Q: The target is a hemerythrin domain-containing protein from Streptomycetaceae: MATNAKNAQNAQNAKTSKSYVDLTIMLVSHDAFRRDIRRLEKAAAGRAQSGPLDRGRVETGWEIFKTQLHIHHEGEDRDLWPRMAKGLAHRPDTLATLAELEAEHQRIDPLIARVDAAFADPGADSATLEQAVGEFGDCLVSHLEHEEQEGLPYVQEALSEKEWKAFTADQRESLGLTGAAEFFPWLLDEATPGNVRRINSFMPMPMRMALKTLWLPAYQARDSWTG

The starting nanobody is: EVQLLESGGGEVQPGGSLRLSCAASGFTFSNSSDSWYRQAPGKQREWVSHIRISGSTYYAESVKGRFTISRDNAKNTLYLQMSSLRAEDTAVYYCARPYTEDREVYDVWGQGTLVTVKP

Modelled complex:
Amino acid sequence: MATNAKNAQNAQNAKTSKSYVDLTIMLVSHDAFRRDIRRLEKAAAGRAQSGPLDRGRVETGWEIFKTQLHIHHEGEDRDLWPRMAKGLAHRPDTLATLAELEAEHQRIDPLIARVDAAFADPGADSATLEQAVGEFGDCLVSHLEHEEQEGLPYVQEALSEKEWKAFTADQRESLGLTGAAEFFPWLLDEATPGNVRRINSFMPMPMRMALKTLWLPAYQARDSWTG
Amino acid sequence: EVQLLESGGGEVQPGGSLRLSCAASGFTFSNSSDSWYRQAPGKQREWVSHIRISGSTYYAESVKGRFTISRDNAKNTLYLQMSSLRAEDTAVYYCARPYTEDREVYDVWGQGTLVTVKP
């Protein structure tokens, strides 16, 4: 084993990453969820002073958020976690983490329902709405951190290049063109210029043109959150 | 930069004990879980044990009941207490810390520490 000592000396404390794993869409999605949680918290705090136009804007933003969150969690539970579980079948630690992440998705649904109920009740005081939103936001942010700290770092160990590409293809196929028209403007709202450029690089030029000329203007015309 | 340094390996009789350490140094780590791996001569590296951020511990079936993983987060130091050692445990032992930086995931590996269990 003479080559191991020389290789170890040259690669001492080596960092390794797999070039095919790109978490940009995943992490920018998490940023978008955090963004909309902040928007939701602001809307709850200002509810008493809001008029019908502002409430309509918040309702639109909240409905978009819920749709995107549901799609995101379904993609993880259906397509990502099972692939990771297969690749990490020998590791009970990561299998436990994946099960916990899926269970956390289930706990979010009743919290969403409580926010819905508080928005729907014209007699609800602002404290009730703020509490419902606060509990939902804390739960979701904690869940996103759990994924980022304990789940996503293991994607490159779990999935080969072929499996990663299969997963990303499944996400594109499941999303479809109609889904893309809703997802990408939402994803790119307030995204950094660097993330905008990187996400656009994943799209064929016809899709980039549709985003610029059709999808983004349609999203902006929905007038979500604040005007 | 992040650096990992394993120590505590050596020669031991069957049934003996060793404690391995993995010291981390450099700038602040992201919060992540920590693992021990080992590689016997001519074999692929295999996972041995893991400790989660929560403190929950996990073991490969071949070492369960004999090895104990622990961590001192304040010192960024990971430990593996090995007991009832067998010839099959002879390997170079590595710690690894995965983390996410920007849009990529990285694993950092040290040089390893050799454990030899005499016949």

Where do they meet?

A: Numbering sequentially along each chain, the binder's CDR2 and nearby framework face the target around Arg91, Asp93 and Glu100. CDR3 lies against target Leu23, the helix carrying Pro153, and the N-terminal stretch. All structures and outcomes here are computed predictions, with nothing measured in a lab.

Q: What does threonine 100 to isoleucine do in the binder's CDR3?

A: It is predicted to improve binding and becomes the baseline, the design that further substitutions build on. Threonine only grazes target Leu27 and Pro153, whereas isoleucine packs against Leu23, Leu152 and Pro153. A larger, nonpolar side chain probably suits this hydrophobic patch.

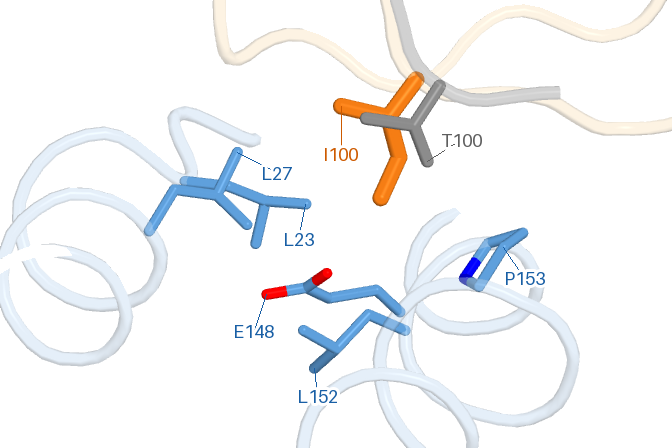
Binder threonine 100 (gray) to isoleucine (orange), with target residues including Leu23, Leu152 and Pro153 (blue). These views use one predicted model apiece and draw its polar contacts as dashes; a bond that most other predictions lack is treated as absent in the text.

Q: And arginine 52 to lysine in CDR2, with tyrosine 106 to lysine in CDR3?

A: This mutant scores above the baseline, and both substitutions carry forward. Lys52 keeps the hydrogen bond to target Thr97 and the salt bridge to Glu100, but now only packs against Glu150. Position 106 lets go of target Lys15 and Ser17, and the pose shifts. The contacts don't readily explain the gain.

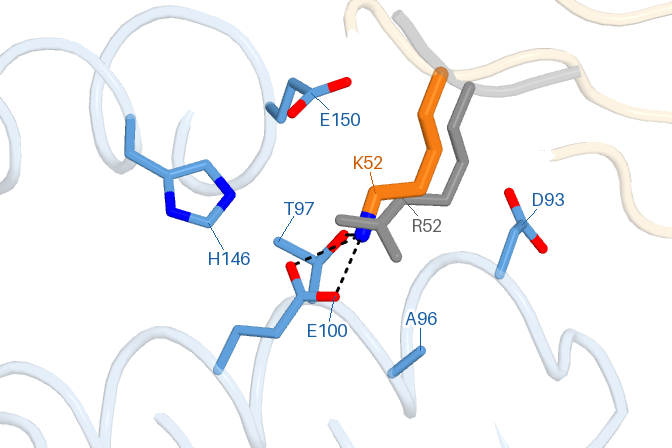
Arginine 52 to lysine, near target Thr97, Glu100 and Glu150.

Q: What about lysine 52 to histidine with its neighbor, isoleucine 53 to glutamine?

A: The pair is predicted to impair binding severely. The binder shifts, losing Lys52's bonds to target Thr97 and Glu100, along with Ile53's hold on target Gln149 and Glu150. Histidine, shorter and mostly neutral, may serve this acidic patch poorly.

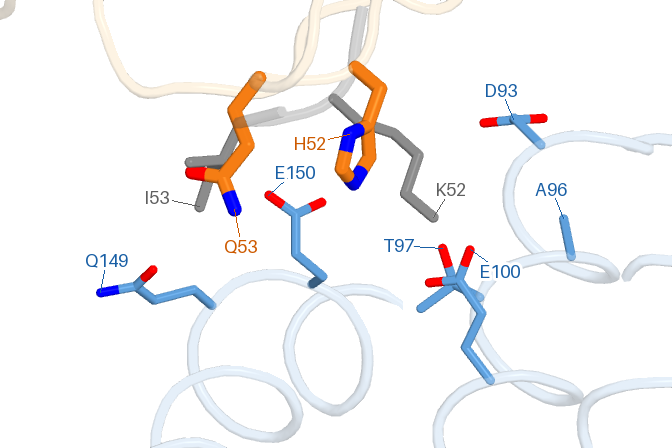
Lysine 52 to histidine and isoleucine 53 to glutamine, near target Glu100, Gln149 and Glu150.

Q: In CDR3, how do isoleucine 100 to valine and arginine 103 to valine fare?

A: They score far below the baseline. No reliable pose emerges, so the new contacts are unknown. Both side chains shrink, and valine cannot make Arg103's salt bridge to target Asp31 or its hydrogen bond to Asn195, but either substitution could be responsible.

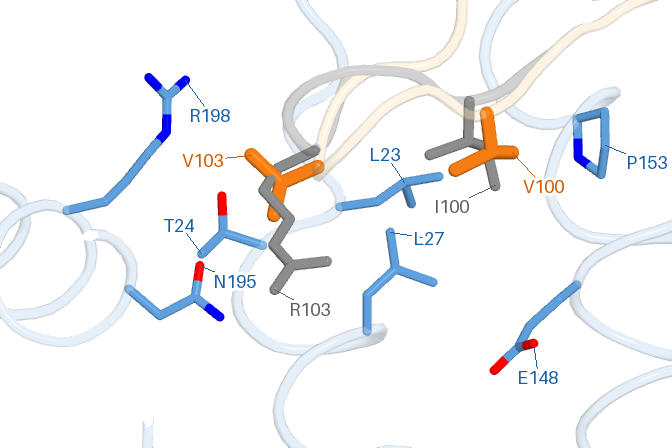
Isoleucine 100 and arginine 103 each to valine, with target Leu23, Pro153 and Asn195.

Q: And aspartate 34 to isoleucine in CDR1, with arginine 103 to tyrosine?

A: This mutant is predicted to stabilize the complex and becomes the baseline. Tyr103 gives up the salt bridge but retains backbone pairing with target Leu23, packing against Thr24 and Leu27, and a hydrogen bond to Asn195. It also rests against target Arg198, which may prefer a neutral ring nearby. Ile34 makes no lasting target contact, yet could contribute indirectly.

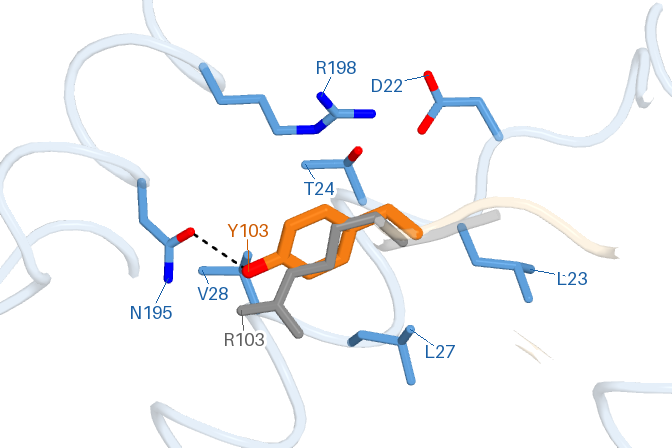
Arginine 103 to tyrosine, near target Thr24, Leu27, Asn195 and Arg198.

Q: What comes of proline 98 to lysine and valine 105 to leucine, both in CDR3?

A: They score level with the baseline, which stays. Lys98 trades contact with target Pro153 for a salt bridge to Glu157, and Leu105 reaches target Leu23. Binder Tyr103 loses its backbone pairing, so gains and losses may cancel.

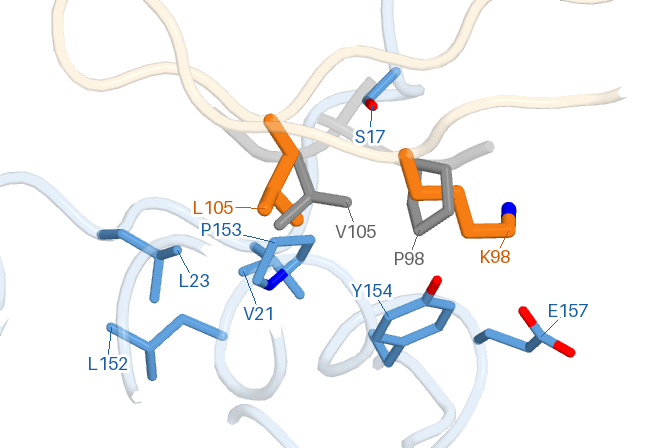
Proline 98 to lysine and valine 105 to leucine, near target Leu23, Pro153 and Glu157.

Q: How about lysine 52 to tyrosine with proline 98 to isoleucine?

A: That is far inferior by the score. Ile98 covers target Pro153 and Tyr154 as proline does. Tyr52 hydrogen-bonds to target Thr97 and the Asp93 backbone, but the Glu100 salt bridge disappears, and binder Ile53 leaves target Glu150. The disturbance in CDR2 is a plausible cause.

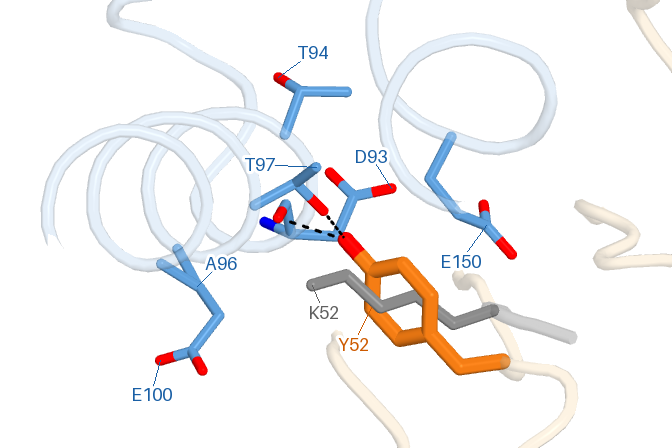
Lysine 52 to tyrosine, near target Asp93, Thr97 and Glu100.

Q: What does tyrosine 58 to arginine do alone, in CDR2?

A: It is predicted to diminish binding. Tyrosine lies across target Pro92, Asp93 and Ala96, while arginine touches only Asp93 and forms no salt bridge. A broad ring seems more useful here than a complementary charge.

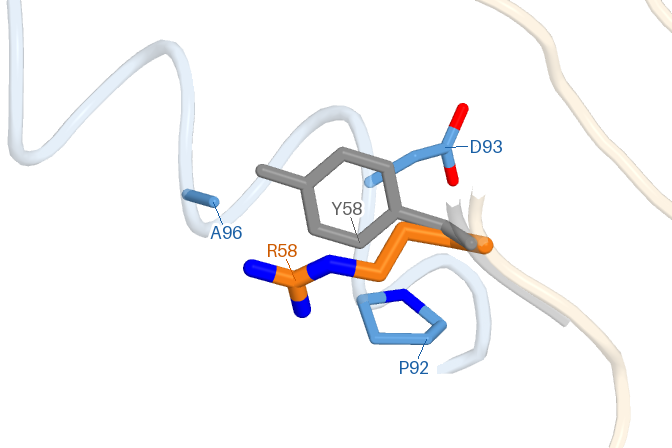
Tyrosine 58 to arginine, near target Pro92, Asp93 and Ala96.

Q: And asparagine 31 to leucine in CDR1, with tyrosine 103 to histidine?

A: Predicted binding is about the same, so neither is kept. Either residue at 31 merely brushes target Gln149. His103 preserves contacts with target Leu23, Thr24 and Leu27, and a new hydrogen bond to Thr24 may offset losing Asn195 and Arg198.

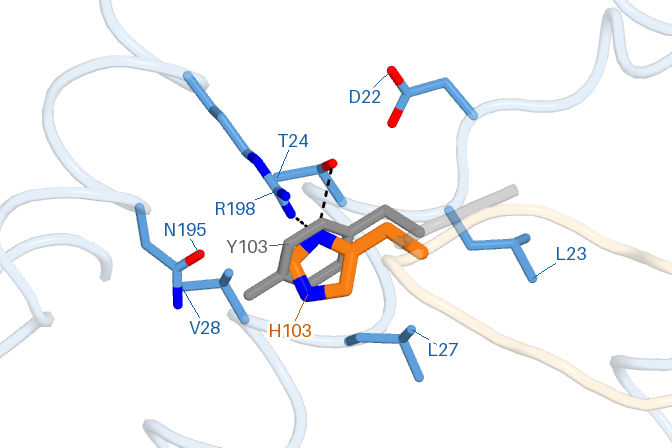
Tyrosine 103 to histidine, near target Leu23, Thr24 and Leu27.

Q: What happens with tyrosine 58 to lysine and proline 98 to tryptophan?

A: They are predicted to destabilize the complex greatly. Like arginine, Lys58 loses target Pro92 and Ala96. Trp98 keeps proline's partners and adds target Glu157, though its bulk could carry a cost of its own.

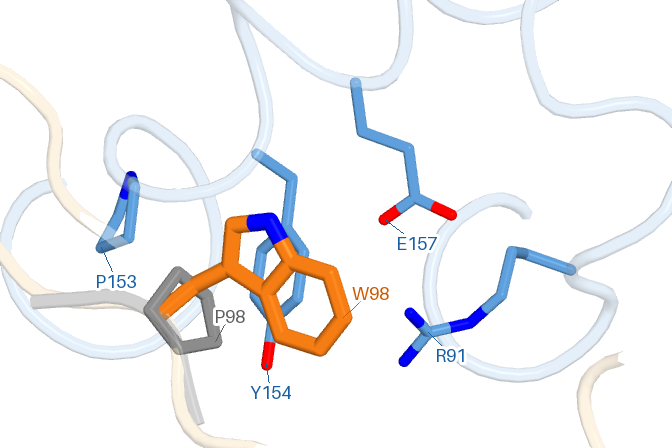
Proline 98 to tryptophan, near target Pro153, Tyr154 and Glu157.

Q: And serine 33 to methionine in CDR1, with isoleucine 100 to proline?

A: The mutant scores far below the baseline. Met33 extends beyond target Glu150 to Gln149, Pro153 and Tyr154, but Pro100 leaves the hydrophobic patch. The pose shifts, and binder Val105 loses target Val21 and Gln156. Proline may distort CDR3, or methionine may crowd it.

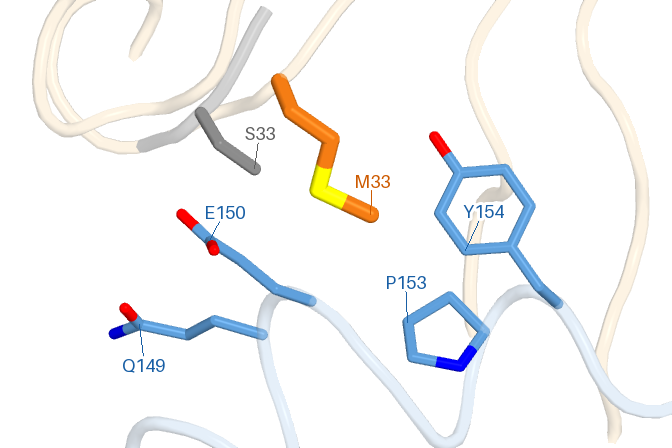
Serine 33 to methionine, near target Gln149, Glu150, Pro153 and Tyr154.

Q: How do tyrosine 58 to tryptophan and tyrosine 59 to phenylalanine compare, in CDR2?

A: They roughly tie with the baseline, which stands. Despite a shifted pose, Trp58 still spans target Pro92, Asp93 and Ala96, supporting a preference for an aromatic ring. Position 59 loses only a glancing contact with target Pro92.

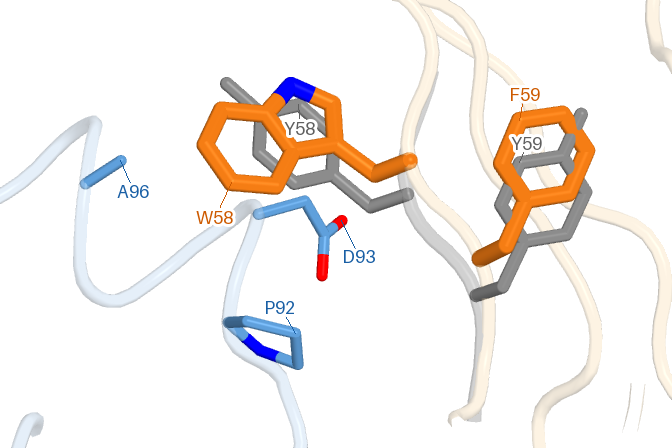
Tyrosine 58 to tryptophan and tyrosine 59 to phenylalanine, with target Pro92, Asp93 and Ala96.

Q: What about isoleucine 53 to threonine, with valine 108 to leucine in CDR3?

A: The score hardly moves, and neither carries forward. Thr53 only skims target Glu150, but in the shifted pose binder Ser33 hydrogen-bonds to that glutamate, perhaps compensating. Position 108 has no steady target contact either way.

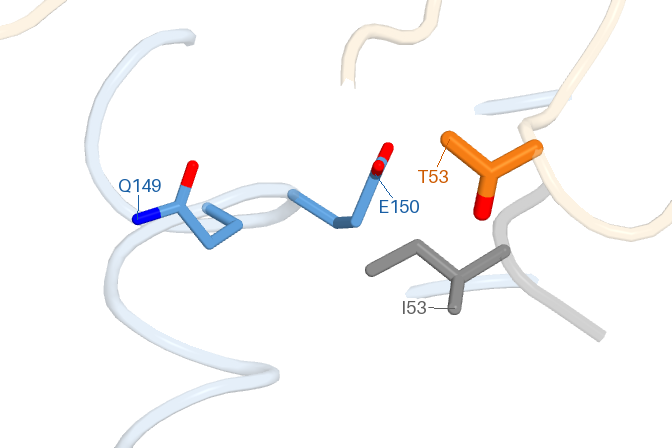
Isoleucine 53 to threonine, near target Gln149 and Glu150.

Q: And tyrosine 58 to leucine, with tyrosine 99 to aspartate in CDR3?

A: Together they are predicted to diminish binding sharply. Leu58 misses target Ala96, and Asp99 loses a faint contact with target Pro153. As the binder shifts, its Ile100 and Val105 shed some packing too. Losing either ring could be to blame.

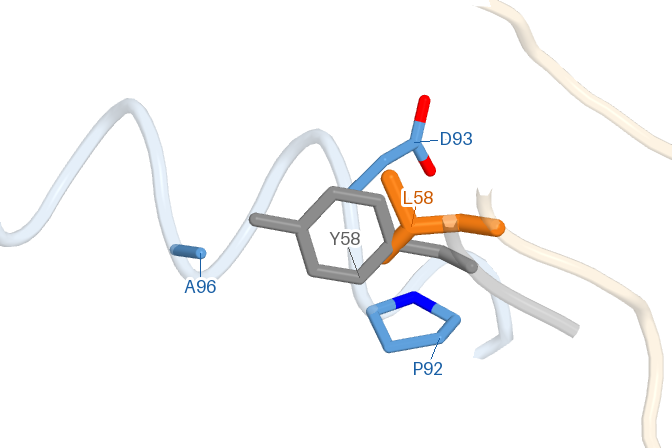
Tyrosine 58 to leucine, near target Pro92, Asp93 and Ala96.

Q: What does proline 98 to lysine do by itself?

A: It leaves predicted binding essentially unchanged, so proline stays. Lysine keeps target Pro153 and Tyr154 and adds a salt bridge to Glu157, while binder Val105 loses target Ser19 and Val21. An extra charge pair need not bring a net gain.

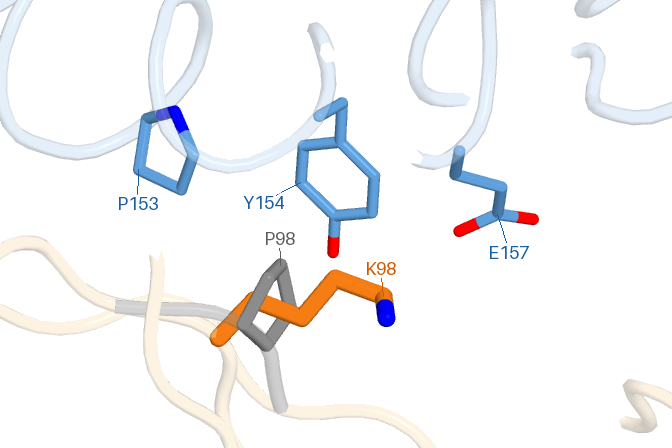
Proline 98 to lysine, near target Pro153, Tyr154 and Glu157.

Q: And isoleucine 53 to leucine?

A: It scores on a par with the baseline and isn't kept. The pose shifts, and leucine loses target Gln149 while retaining packing and a backbone hydrogen bond with Glu150. As with threonine, the exact shape here seems to matter little.

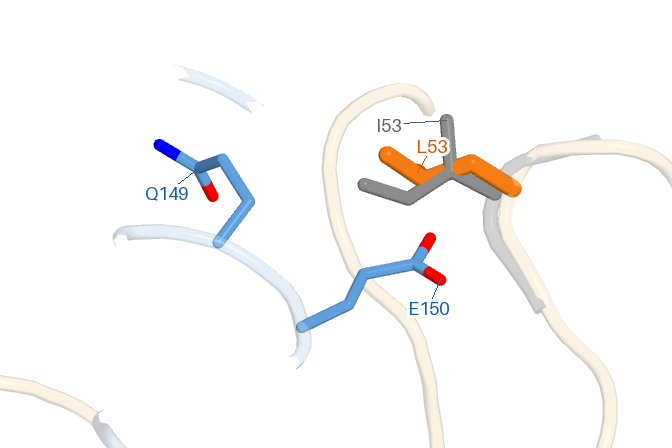
Isoleucine 53 to leucine, near target Gln149 and Glu150.

Q: How about proline 98 to alanine with glutamate 104 to serine, in CDR3?

A: The mutant is comparable by the score, and the baseline holds. Alanine still meets target Pro153 and Tyr154, suggesting that proline's ring is dispensable. Either residue at 104 only grazes target Ser19 and Val21.

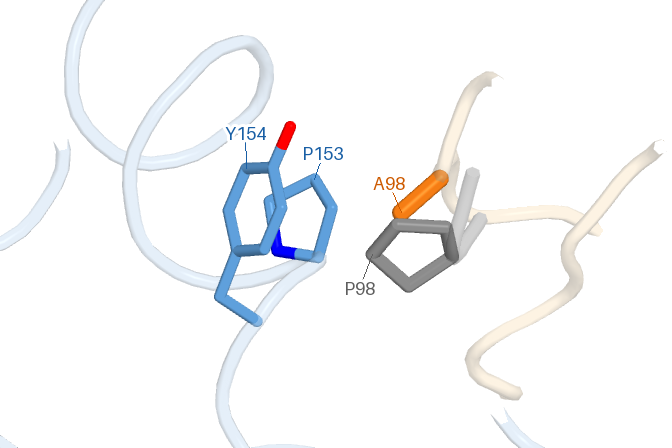
Proline 98 to alanine, near target Pro153 and Tyr154.

Q: Which design ranks highest overall?

A: The one carrying Ile34, Lys52, Ile100, Tyr103 and Lys106. It scores far above the start, and its predicted interface is confident.

Its sequence is: EVQLLESGGGEVQPGGSLRLSCAASGFTFSNSSISWYRQAPGKQREWVSHIKISGSTYYAESVKGRFTISRDNAKNTLYLQMSSLRAEDTAVYYCARPYIEDYEVKDVWGQGTLVTVKP

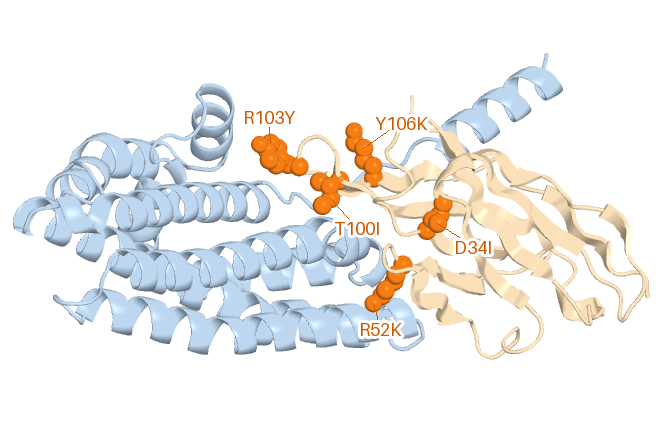
The final complex, with the target pale blue, the binder pale orange and substituted side chains as orange spheres.

Q: What does this target want from a binder?

A: In CDR3, the predictions favor a sizable hydrophobic side chain at 100 against target Leu23, Leu152 and Pro153, with binder Val105 packing nearby. Tyrosine or histidine suits 103, lying along target Thr24 and Leu27. In CDR2, they favor a positive charge at 52 facing target Glu100, and an aromatic ring at 58 across target Pro92, Asp93 and Ala96. Binder Ser35, Tyr37, Trp47 and His50, never varied, complete the interface around target Arg91 to Asp93.

Binder position 53 tolerates leucine or threonine, and 98 alanine or lysine. The predictions disfavor nonaromatic residues at 58. Histidine or tyrosine at 52 and valine or proline at 100 also look worth avoiding, although that evidence comes only from paired substitutions.